Engineer: The target is the DNA-binding protein YbaB from Micromonosporaceae, possibly just one domain of it: MTSGGLPDFRQLTEHLSQLTADMQRTQEEFAAADVYGGSPDGLVRATMRSGKLAALTIDPTAMGQDSTRLAAQVLAAVQDCEVRSAELLMRRTGPMNQAMEKVIGEIASPPR

The starting binder is a nanobody, numbered sequentially along its chain: EVQLVESGGGLVQAGGSLRLSCAASGFTFSTYGMTWYRQAPGKEREWVAAIYPNGSTYYADSVKGRFTISRDNSKNTVYLQMNSLKPEDTAVYYCNVPLYGVGIPYKDYWGQGTQVTVSS

Structure prediction before any mutation:
Amino acid sequence: MTSGGLPDFRQLTEHLSQLTADMQRTQEEFAAADVYGGSPDGLVRATMRSGKLAALTIDPTAMGQDSTRLAAQVLAAVQDCEVRSAELLMRRTGPMNQAMEKVIGEIASPPR
Amino acid sequence: EVQLVESGGGLVQAGGSLRLSCAASGFTFSTYGMTWYRQAPGKEREWVAAIYPNGSTYYADSVKGRFTISRDNSKNTVYLQMNSLKPEDTAVYYCNVPLYGVGIPYKDYWGQGTQVTVSS
Repeated sequence: MTSGGLPDFRQLTEHLSQLTADMQRTQEEFAAADVYGGSPDGLVRATMRSGKLAALTIDPTAMGQDSTRLAAQVLAAVQDCEVRSAELLMRRTGPMNQAMEKVIGEIASPPR
Repeated sequence: EVQLVESGGGLVQAGGSLRLSCAASGFTFSTYGMTWYRQAPGKEREWVAAIYPNGSTYYADSVKGRFTISRDNSKNTVYLQMNSLKPEDTAVYYCNVPLYGVGIPYKDYWGQGTQVTVSS
């Protein structure tokens, strides 16, 4: 821990601690969040949790279609979940990345 | 609040045509797929047609080539054009939207339905 005026090391330490806590909270919220997705016709529904497929349901109406069409709908539902999971992660990590860049900039500038 | 209101049903002779409308409100219409179902007395509800935000359409085999689903995002409305109607098409027709997303479990919303009767 640096004491004295330049730069204020206590303030930097507080920012790093807050950033670490925020990153931990964001990761915990992402891991706990259920992400729901569906095929375009709504007959196949998928749920992802922590980036993994947790549930898949197929409406009985979809079972009357040929297997190639059904497989495409299942894939679409899972991909919808993957897109939504990626958007959740980007939305929650964007402010963190900006905060991290600010902290890194404070450390690297001015010259020591 | 999510609301779906169907209209355009009625009595029509076999071989005739009807156009159903479903006016939607309470959600961002342009980002969700919309679906038509139908239910004849004493039967289970049957999927009929779906339309995606990008305009892609899908049909049950029993109506393919006779029914056309479409949407107008400026009016928050989905349509079902029904041609070459048969007595077997007699049913209450329902509009449906499943809402879902991050932390938002599926919830299916249904309209009250509109009666279509195909006979003499």

How does it sit on the target?

Analyst: The prediction cannot place it with confidence. Every structure and binding effect here is a computed estimate, presumably reasonable but not measured.

Engineer: The first trial is G101I, in CDR3. True or false: it is predicted to outperform the starting design.

Analyst: False, it is predicted to underperform. Neither version has a reliable pose, so contacts cannot explain why. The start remains the baseline.

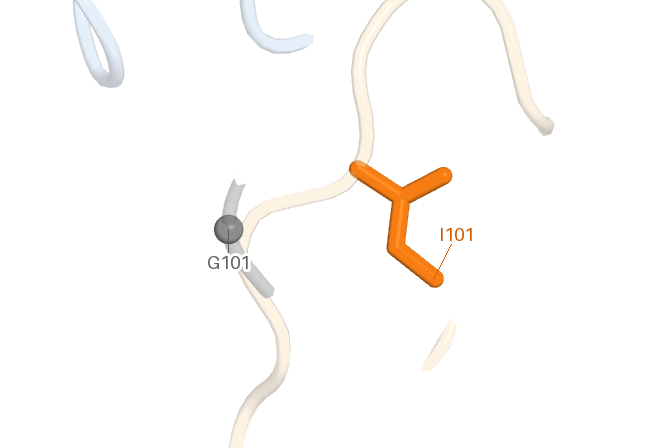
G101I, with the old binder laid onto the new pose and no target residue near enough to draw; close-ups show old side chains gray, new ones orange and target residues blue. Here and below, any dashes link polar atoms that lie close in one sampled model; a bond that most other predictions lack is treated as absent in the text.

Engineer: Up, down or flat: how does Y52H, in CDR2, affect predicted binding?

Analyst: Up, by a lot, and it becomes the baseline. The nanobody now settles into a pose, with His52 against Pro40 in a target loop. Rings often pack well on proline, but tyrosine has one too, so that contact hardly explains the gain.

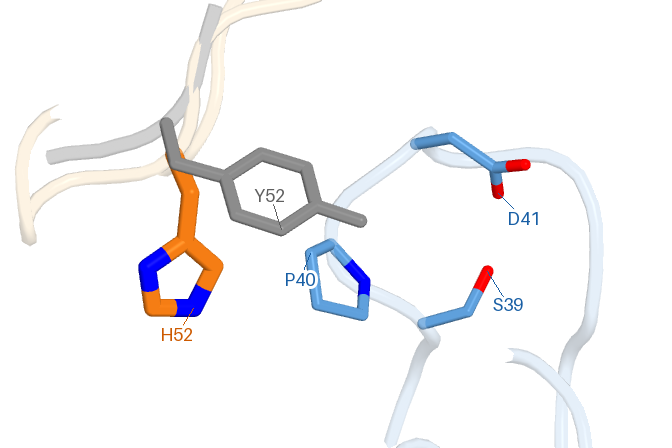
Y52H beside the target's Ser39, Pro40 and Asp41.

Engineer: Would T31S, in CDR1, be expected to bind any differently?

Analyst: No, essentially no differently. Neither side chain keeps hold of the target, so the missing methyl seems unimportant. The baseline stays.

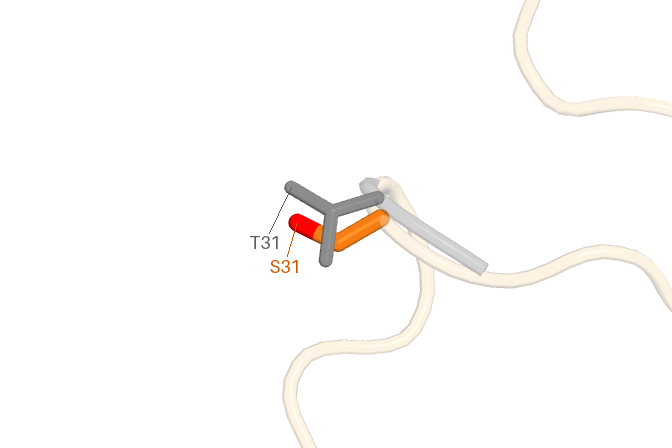
T31S, with no target residue near enough to draw.

Engineer: True or false: T31S/P53R is predicted to beat the baseline.

Analyst: True, and both replacements carry forward. In CDR2, Pro53 has no lasting contact, whereas Arg53 forms salt bridges with Asp80 and Glu87 on a target helix, despite the like charge of nearby Arg84. Ser31 gains a backbone hydrogen bond to that arginine. In CDR3, Tyr100 now hydrogen-bonds to the target's Asp80, and Val102 shifts from the target's Arg84 to Ser85. Since T31S alone is neutral, Arg53 is the likelier cause, though it is not tested alone.

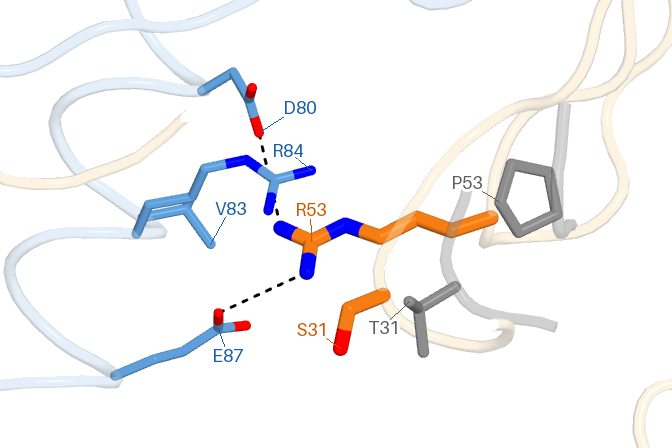
T31S/P53R with the target's Asp80, Val83, Arg84 and Glu87.

Engineer: What about S31R/Y106L: is predicted binding up, down or flat?

Analyst: Flat, so the baseline holds. Arg31 keeps the backbone bond to the target's Arg84 but sits near another positive target residue, Arg91. In CDR3, Tyr106 lies on the target's strand residues Tyr36, Gly37 and Arg45 and hydrogen-bonds to the backbone of Gly37 and Ala46. Leu106 keeps only the Arg45 packing. Those bonds may be dispensable, though the two replacements could offset each other.

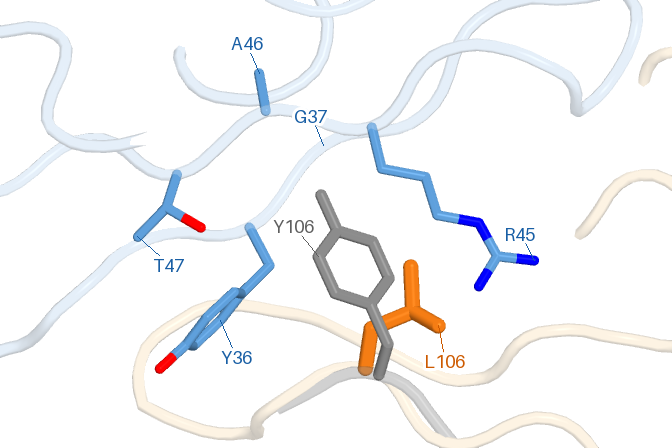
Y106L with the target's Tyr36, Gly37, Arg45, Ala46 and Thr47.

Engineer: Would P105Y/Y106T, both in CDR3, change predicted binding?

Analyst: Yes, it is much weaker, and the pair is dropped. Pro105 rests on the target's Tyr36, which Tyr105 only grazes, and Thr106 makes no lasting contact. The binder's Tyr100 picks up the target's Arg45 but loses its Asp80 bond, while Val102 leaves the target's Ser85. The loop seems to lose its seating, but neither replacement can be singled out.

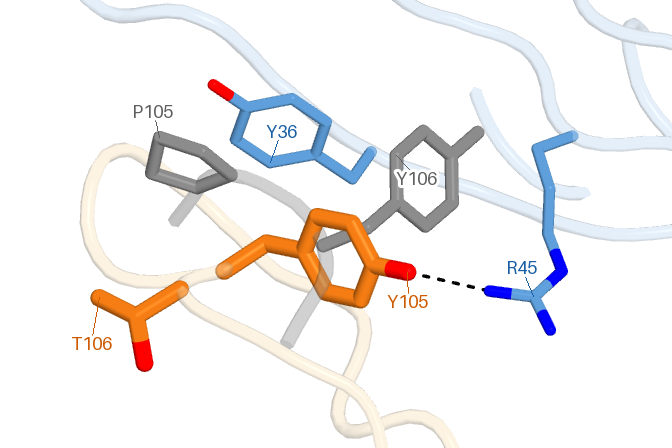
P105Y/Y106T near the target's Tyr36 and Arg45, with the old binder laid onto the new pose.

Engineer: True or false: Y106D should outperform the baseline in the prediction.

Analyst: False, it falls far short and is not kept. Asp106 forms a salt bridge with the target's Arg45 and still touches Tyr36, but gives up the Gly37 and Ala46 contacts. The binder's Pro105 comes off the target's Tyr36, and Tyr100 again trades its Asp80 bond for Arg45 packing. A short, charged group is probably a poor cover for this surface, even with an opposite charge beside it.

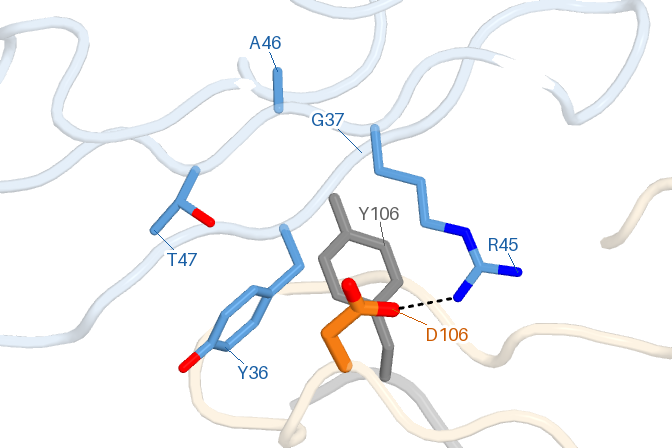
Y106D with the target's Tyr36, Gly37, Arg45, Ala46 and Thr47.

Engineer: And Y106R: up, down or flat in the prediction?

Analyst: Flat, leaving the baseline unchanged. Arg106 packs only against the target's Arg45, despite their like charges, and the binder's Asp108 loses its salt bridge to that residue. With the leucine and aspartate results, this suggests that side-chain bulk matters more here than charge pairing.

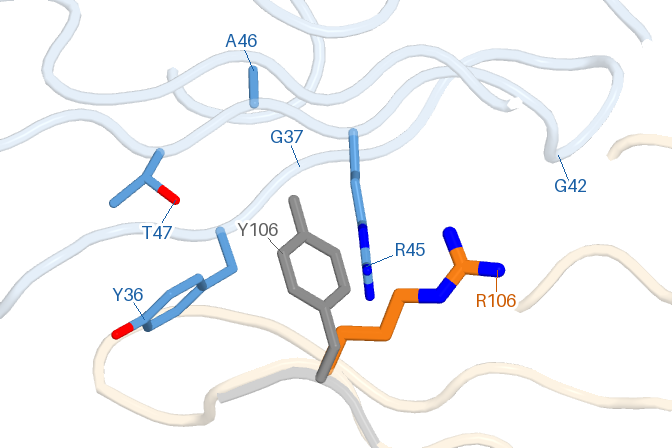
Y106R with the target's Tyr36, Gly37, Gly42, Arg45, Ala46 and Thr47.

Engineer: Would A50L, in CDR2, be expected to bind differently?

Analyst: Yes, far more weakly, so Ala50 stays. Both residues touch the target's Asp41. With leucine, however, three hydrogen bonds disappear: framework Trp47 to the target's Asp41 backbone, Ser31 to its Arg84, and Tyr100 to its Asp80. The binder's Val102 picks up the target's Arg84. The extra bulk probably wedges the nanobody out of position.

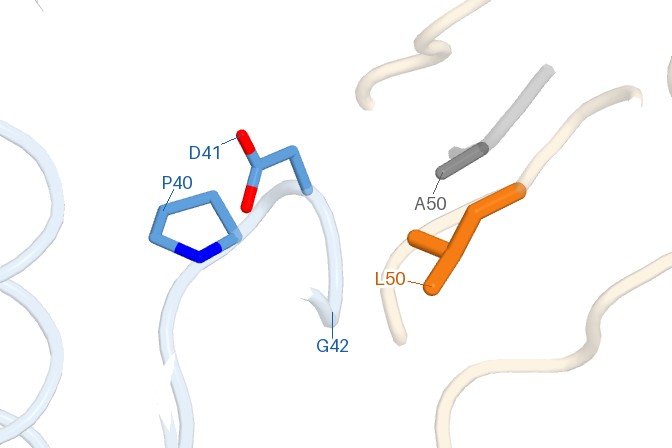
A50L beside the target's Pro40, Asp41 and Gly42.

Engineer: True or false: Y106F is predicted to outperform the baseline.

Analyst: True, and it becomes the new baseline. Removing the hydroxyl costs the bonds to the target's backbone, but the ring keeps Tyr36, Gly37 and Arg45 and adds Gly38. Glycines leave a flat stretch of strand exposed, and the ring may lie on it more closely without a hydroxyl to accommodate.

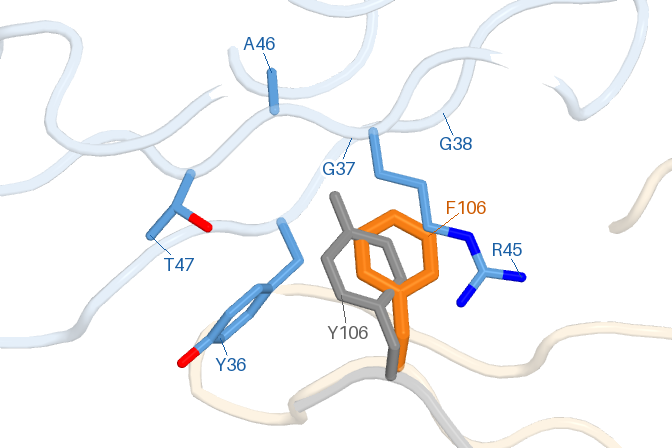
Y106F with the target's Tyr36, Gly37, Gly38, Arg45, Ala46 and Thr47.

Engineer: H52Y restores the original residue. Is predicted binding up, down or flat?

Analyst: Flat, and His52 stays. Tyr52 also rests on the target's Pro40, and adds a hydrogen bond to Asp80 with no evident benefit. Histidine's earlier advantage therefore seems to depend on context: with the other replacements in place, either ring serves.

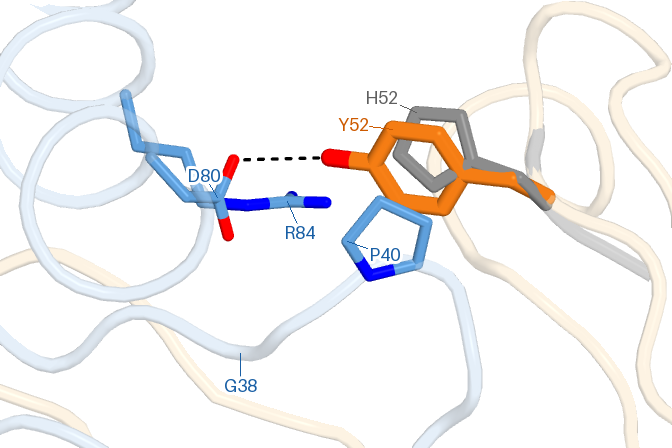
H52Y with the target's Gly38, Pro40, Asp80 and Arg84.

Engineer: Would P98Y/Y100Q, in CDR3, alter predicted binding?

Analyst: Yes, it is far weaker, with no dependable pose left, and the baseline stands. Pro98 only brushes the target's Arg45. Tyr100 spans strand and helix, packing on the target's Tyr36, Gly37, Gly38 and Arg84 and hydrogen-bonding to Asp80, Arg84 and the Gly38 backbone. Losing that ring is a plausible cause, but replacing the proline could also reshape the loop.

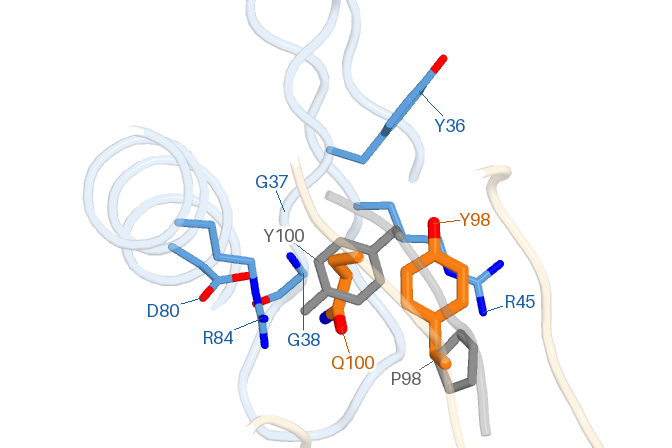
P98Y/Y100Q with the target's Tyr36, Gly37, Gly38, Arg45, Asp80 and Arg84.

Engineer: True or false: V102L, in CDR3, is expected to bind better than the baseline.

Analyst: False, it is expected to bind worse and is dropped. Val102 nestles among the target's Val35, Ser85 and Leu88. Leucine leaves Ser85 and reaches Phe30 and Ala33. Meanwhile the binder's Arg53 loses the target's Glu87, Tyr100 loses its Gly38 packing, and Gly101 loses its backbone bond to Tyr36. The longer side chain probably displaces the loop.

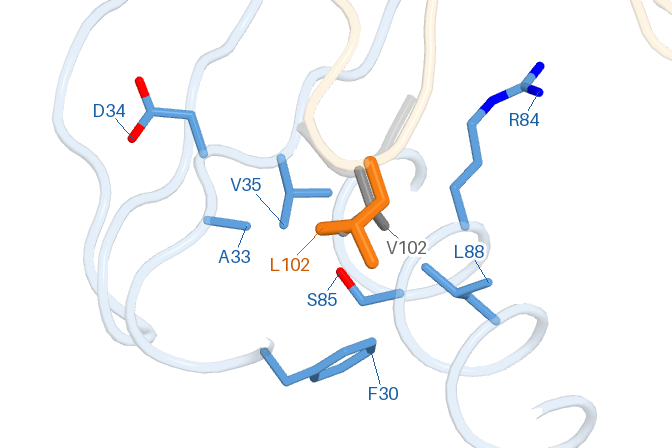
V102L with the target's Phe30, Ala33, Asp34, Val35, Arg84, Ser85 and Leu88.

Engineer: Does V102D send predicted binding up, down or flat?

Analyst: Down, so Val102 stays. Aspartate swaps the largely nonpolar packing for a salt bridge with the target's Arg91. The binder also loses Ser31's bond to the target's Arg84, Arg53's bridge to Glu87 and Tyr100's packing on Gly38. This spot appears to suit a compact hydrophobic residue.

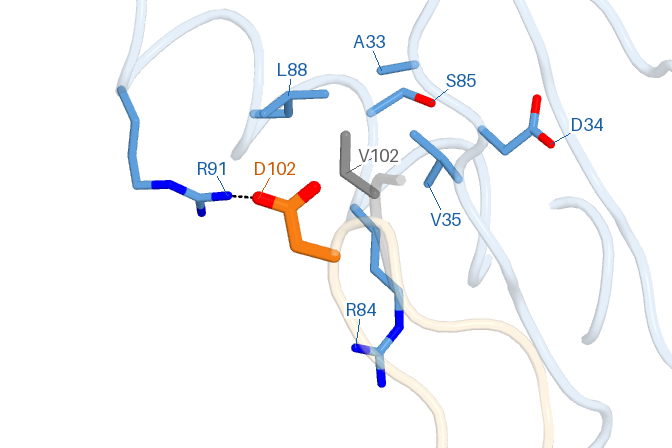
V102D with the target's Ala33, Asp34, Val35, Arg84, Ser85, Leu88 and Arg91.

Engineer: Would F106G be predicted to bind any differently?

Analyst: Yes, more weakly, and Phe106 is retained. Glycine gives up the ring's packing and just skims the target's Tyr36. The binder's Pro98 settles on the target's Arg45, but Tyr100 loses its bonds to Asp80 and Arg84. The ring seems both to cover the strands and to steady the loop.

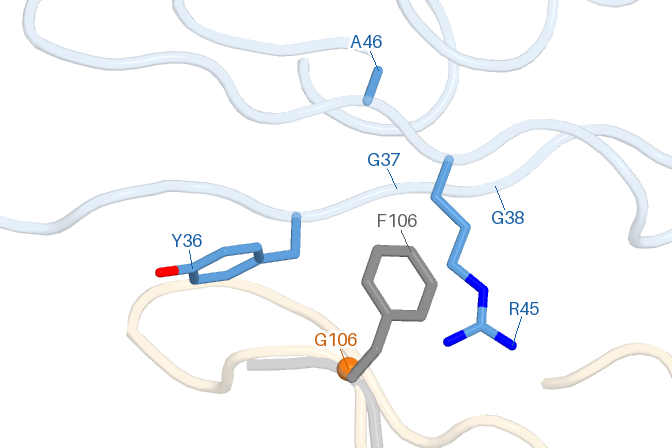
F106G with the target's Tyr36, Gly37, Gly38, Arg45 and Ala46.

Engineer: True or false: H52E/I104V is predicted to improve on the baseline.

Analyst: False, it is predicted to be worse and is set aside. Glu52 still touches the target's Pro40, and in CDR3, Val104 grazes the target's Tyr36 just as isoleucine does. The contacts don't explain the drop. Glutamate may be unwelcome near the target's Asp41 and Asp80, but neither replacement is isolated.

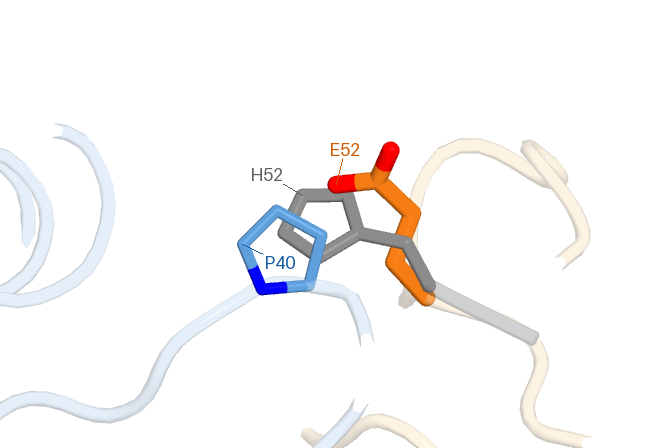
H52E beside the target's Pro40.

Engineer: For Y58R/G101L, is predicted binding up, down or flat?

Analyst: Sharply down, so neither is kept. In CDR2, Tyr58 covers the target's Pro40 and Asp41, while Arg58 touches only Asp41. Leu101 loses glycine's backbone bond to the target's Tyr36, making only glancing contact there and at Asp34. The binder's Trp47 gains packing on the target's Asp41, but Tyr100 loses its packing on Gly38 and Val102 leaves Ser85. Either replacement could be responsible.

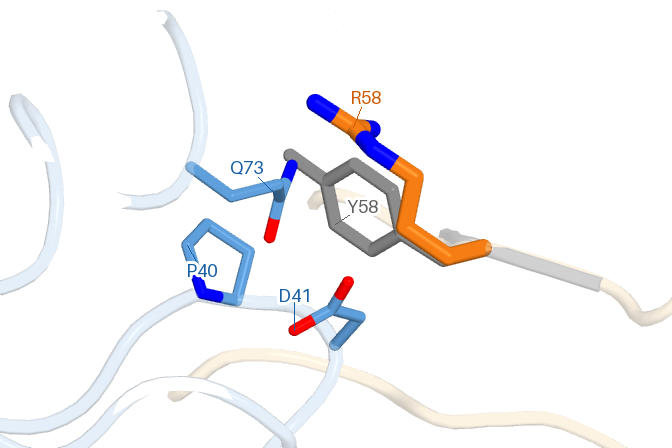
Y58R with the target's Pro40, Asp41 and Gln73.

Engineer: Would G101A be expected to bind differently?

Analyst: No, essentially no differently, and Gly101 stays. Alanine loses the backbone bond to the target's Tyr36, and neighbouring Tyr100 loses its Gly38 packing, at no clear cost. A methyl seems tolerable, while the isoleucine and leucine trials hint, less cleanly, that larger groups are not.

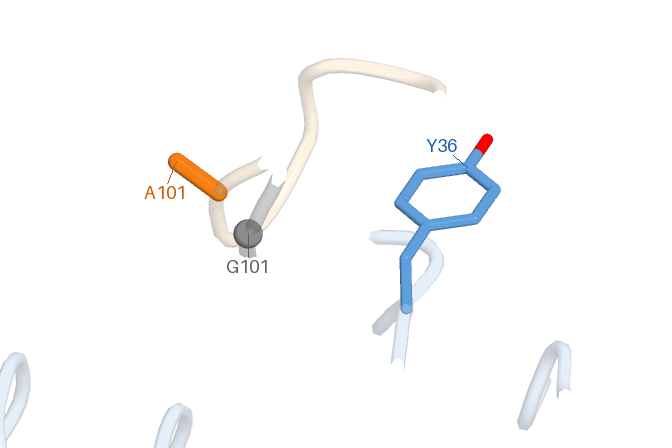
G101A beside the target's Tyr36.

Engineer: Which design is best overall?

Analyst: The one carrying T31S/Y52H/P53R/Y106F, which has a confident modelled interface and is predicted to bind far better than the start: EVQLVESGGGLVQAGGSLRLSCAASGFTFSSYGMTWYRQAPGKEREWVAAIHRNGSTYYADSVKGRFTISRDNSKNTVYLQMNSLKPEDTAVYYCNVPLYGVGIPFKDYWGQGTQVTVSS

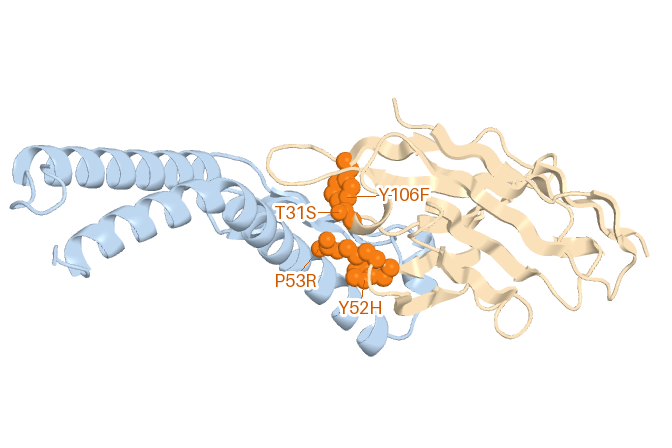
The whole final complex, with the target pale blue, the binder pale orange and side chains that differ from the start as orange spheres.

Engineer: What does this target want from a binder?

Analyst: The predictions favor a CDR3 laid along the target's Asp34 to Gly38, with backbone bonds from the binder's Gly101 and Gly103. Tyr100 links that stretch to the target's helix, compact hydrophobic Val102 fits between the target's Val35 and Leu88, and Pro105 rests on its Tyr36. Binder position 106 does best with phenylalanine, covering the target's Tyr36 to Gly38 and Arg45.

In CDR2, they favor a small residue at 50, rings at 52 and probably 58 against the target's Pro40, and arginine at 53 facing its Asp80 and Glu87. They disfavor extra bulk at binder positions 50 and 102, and probably 101, as well as stripping the side chain from 106. They also disfavor aspartate at 102 or 106, where a new salt bridge does not appear to repay the lost packing.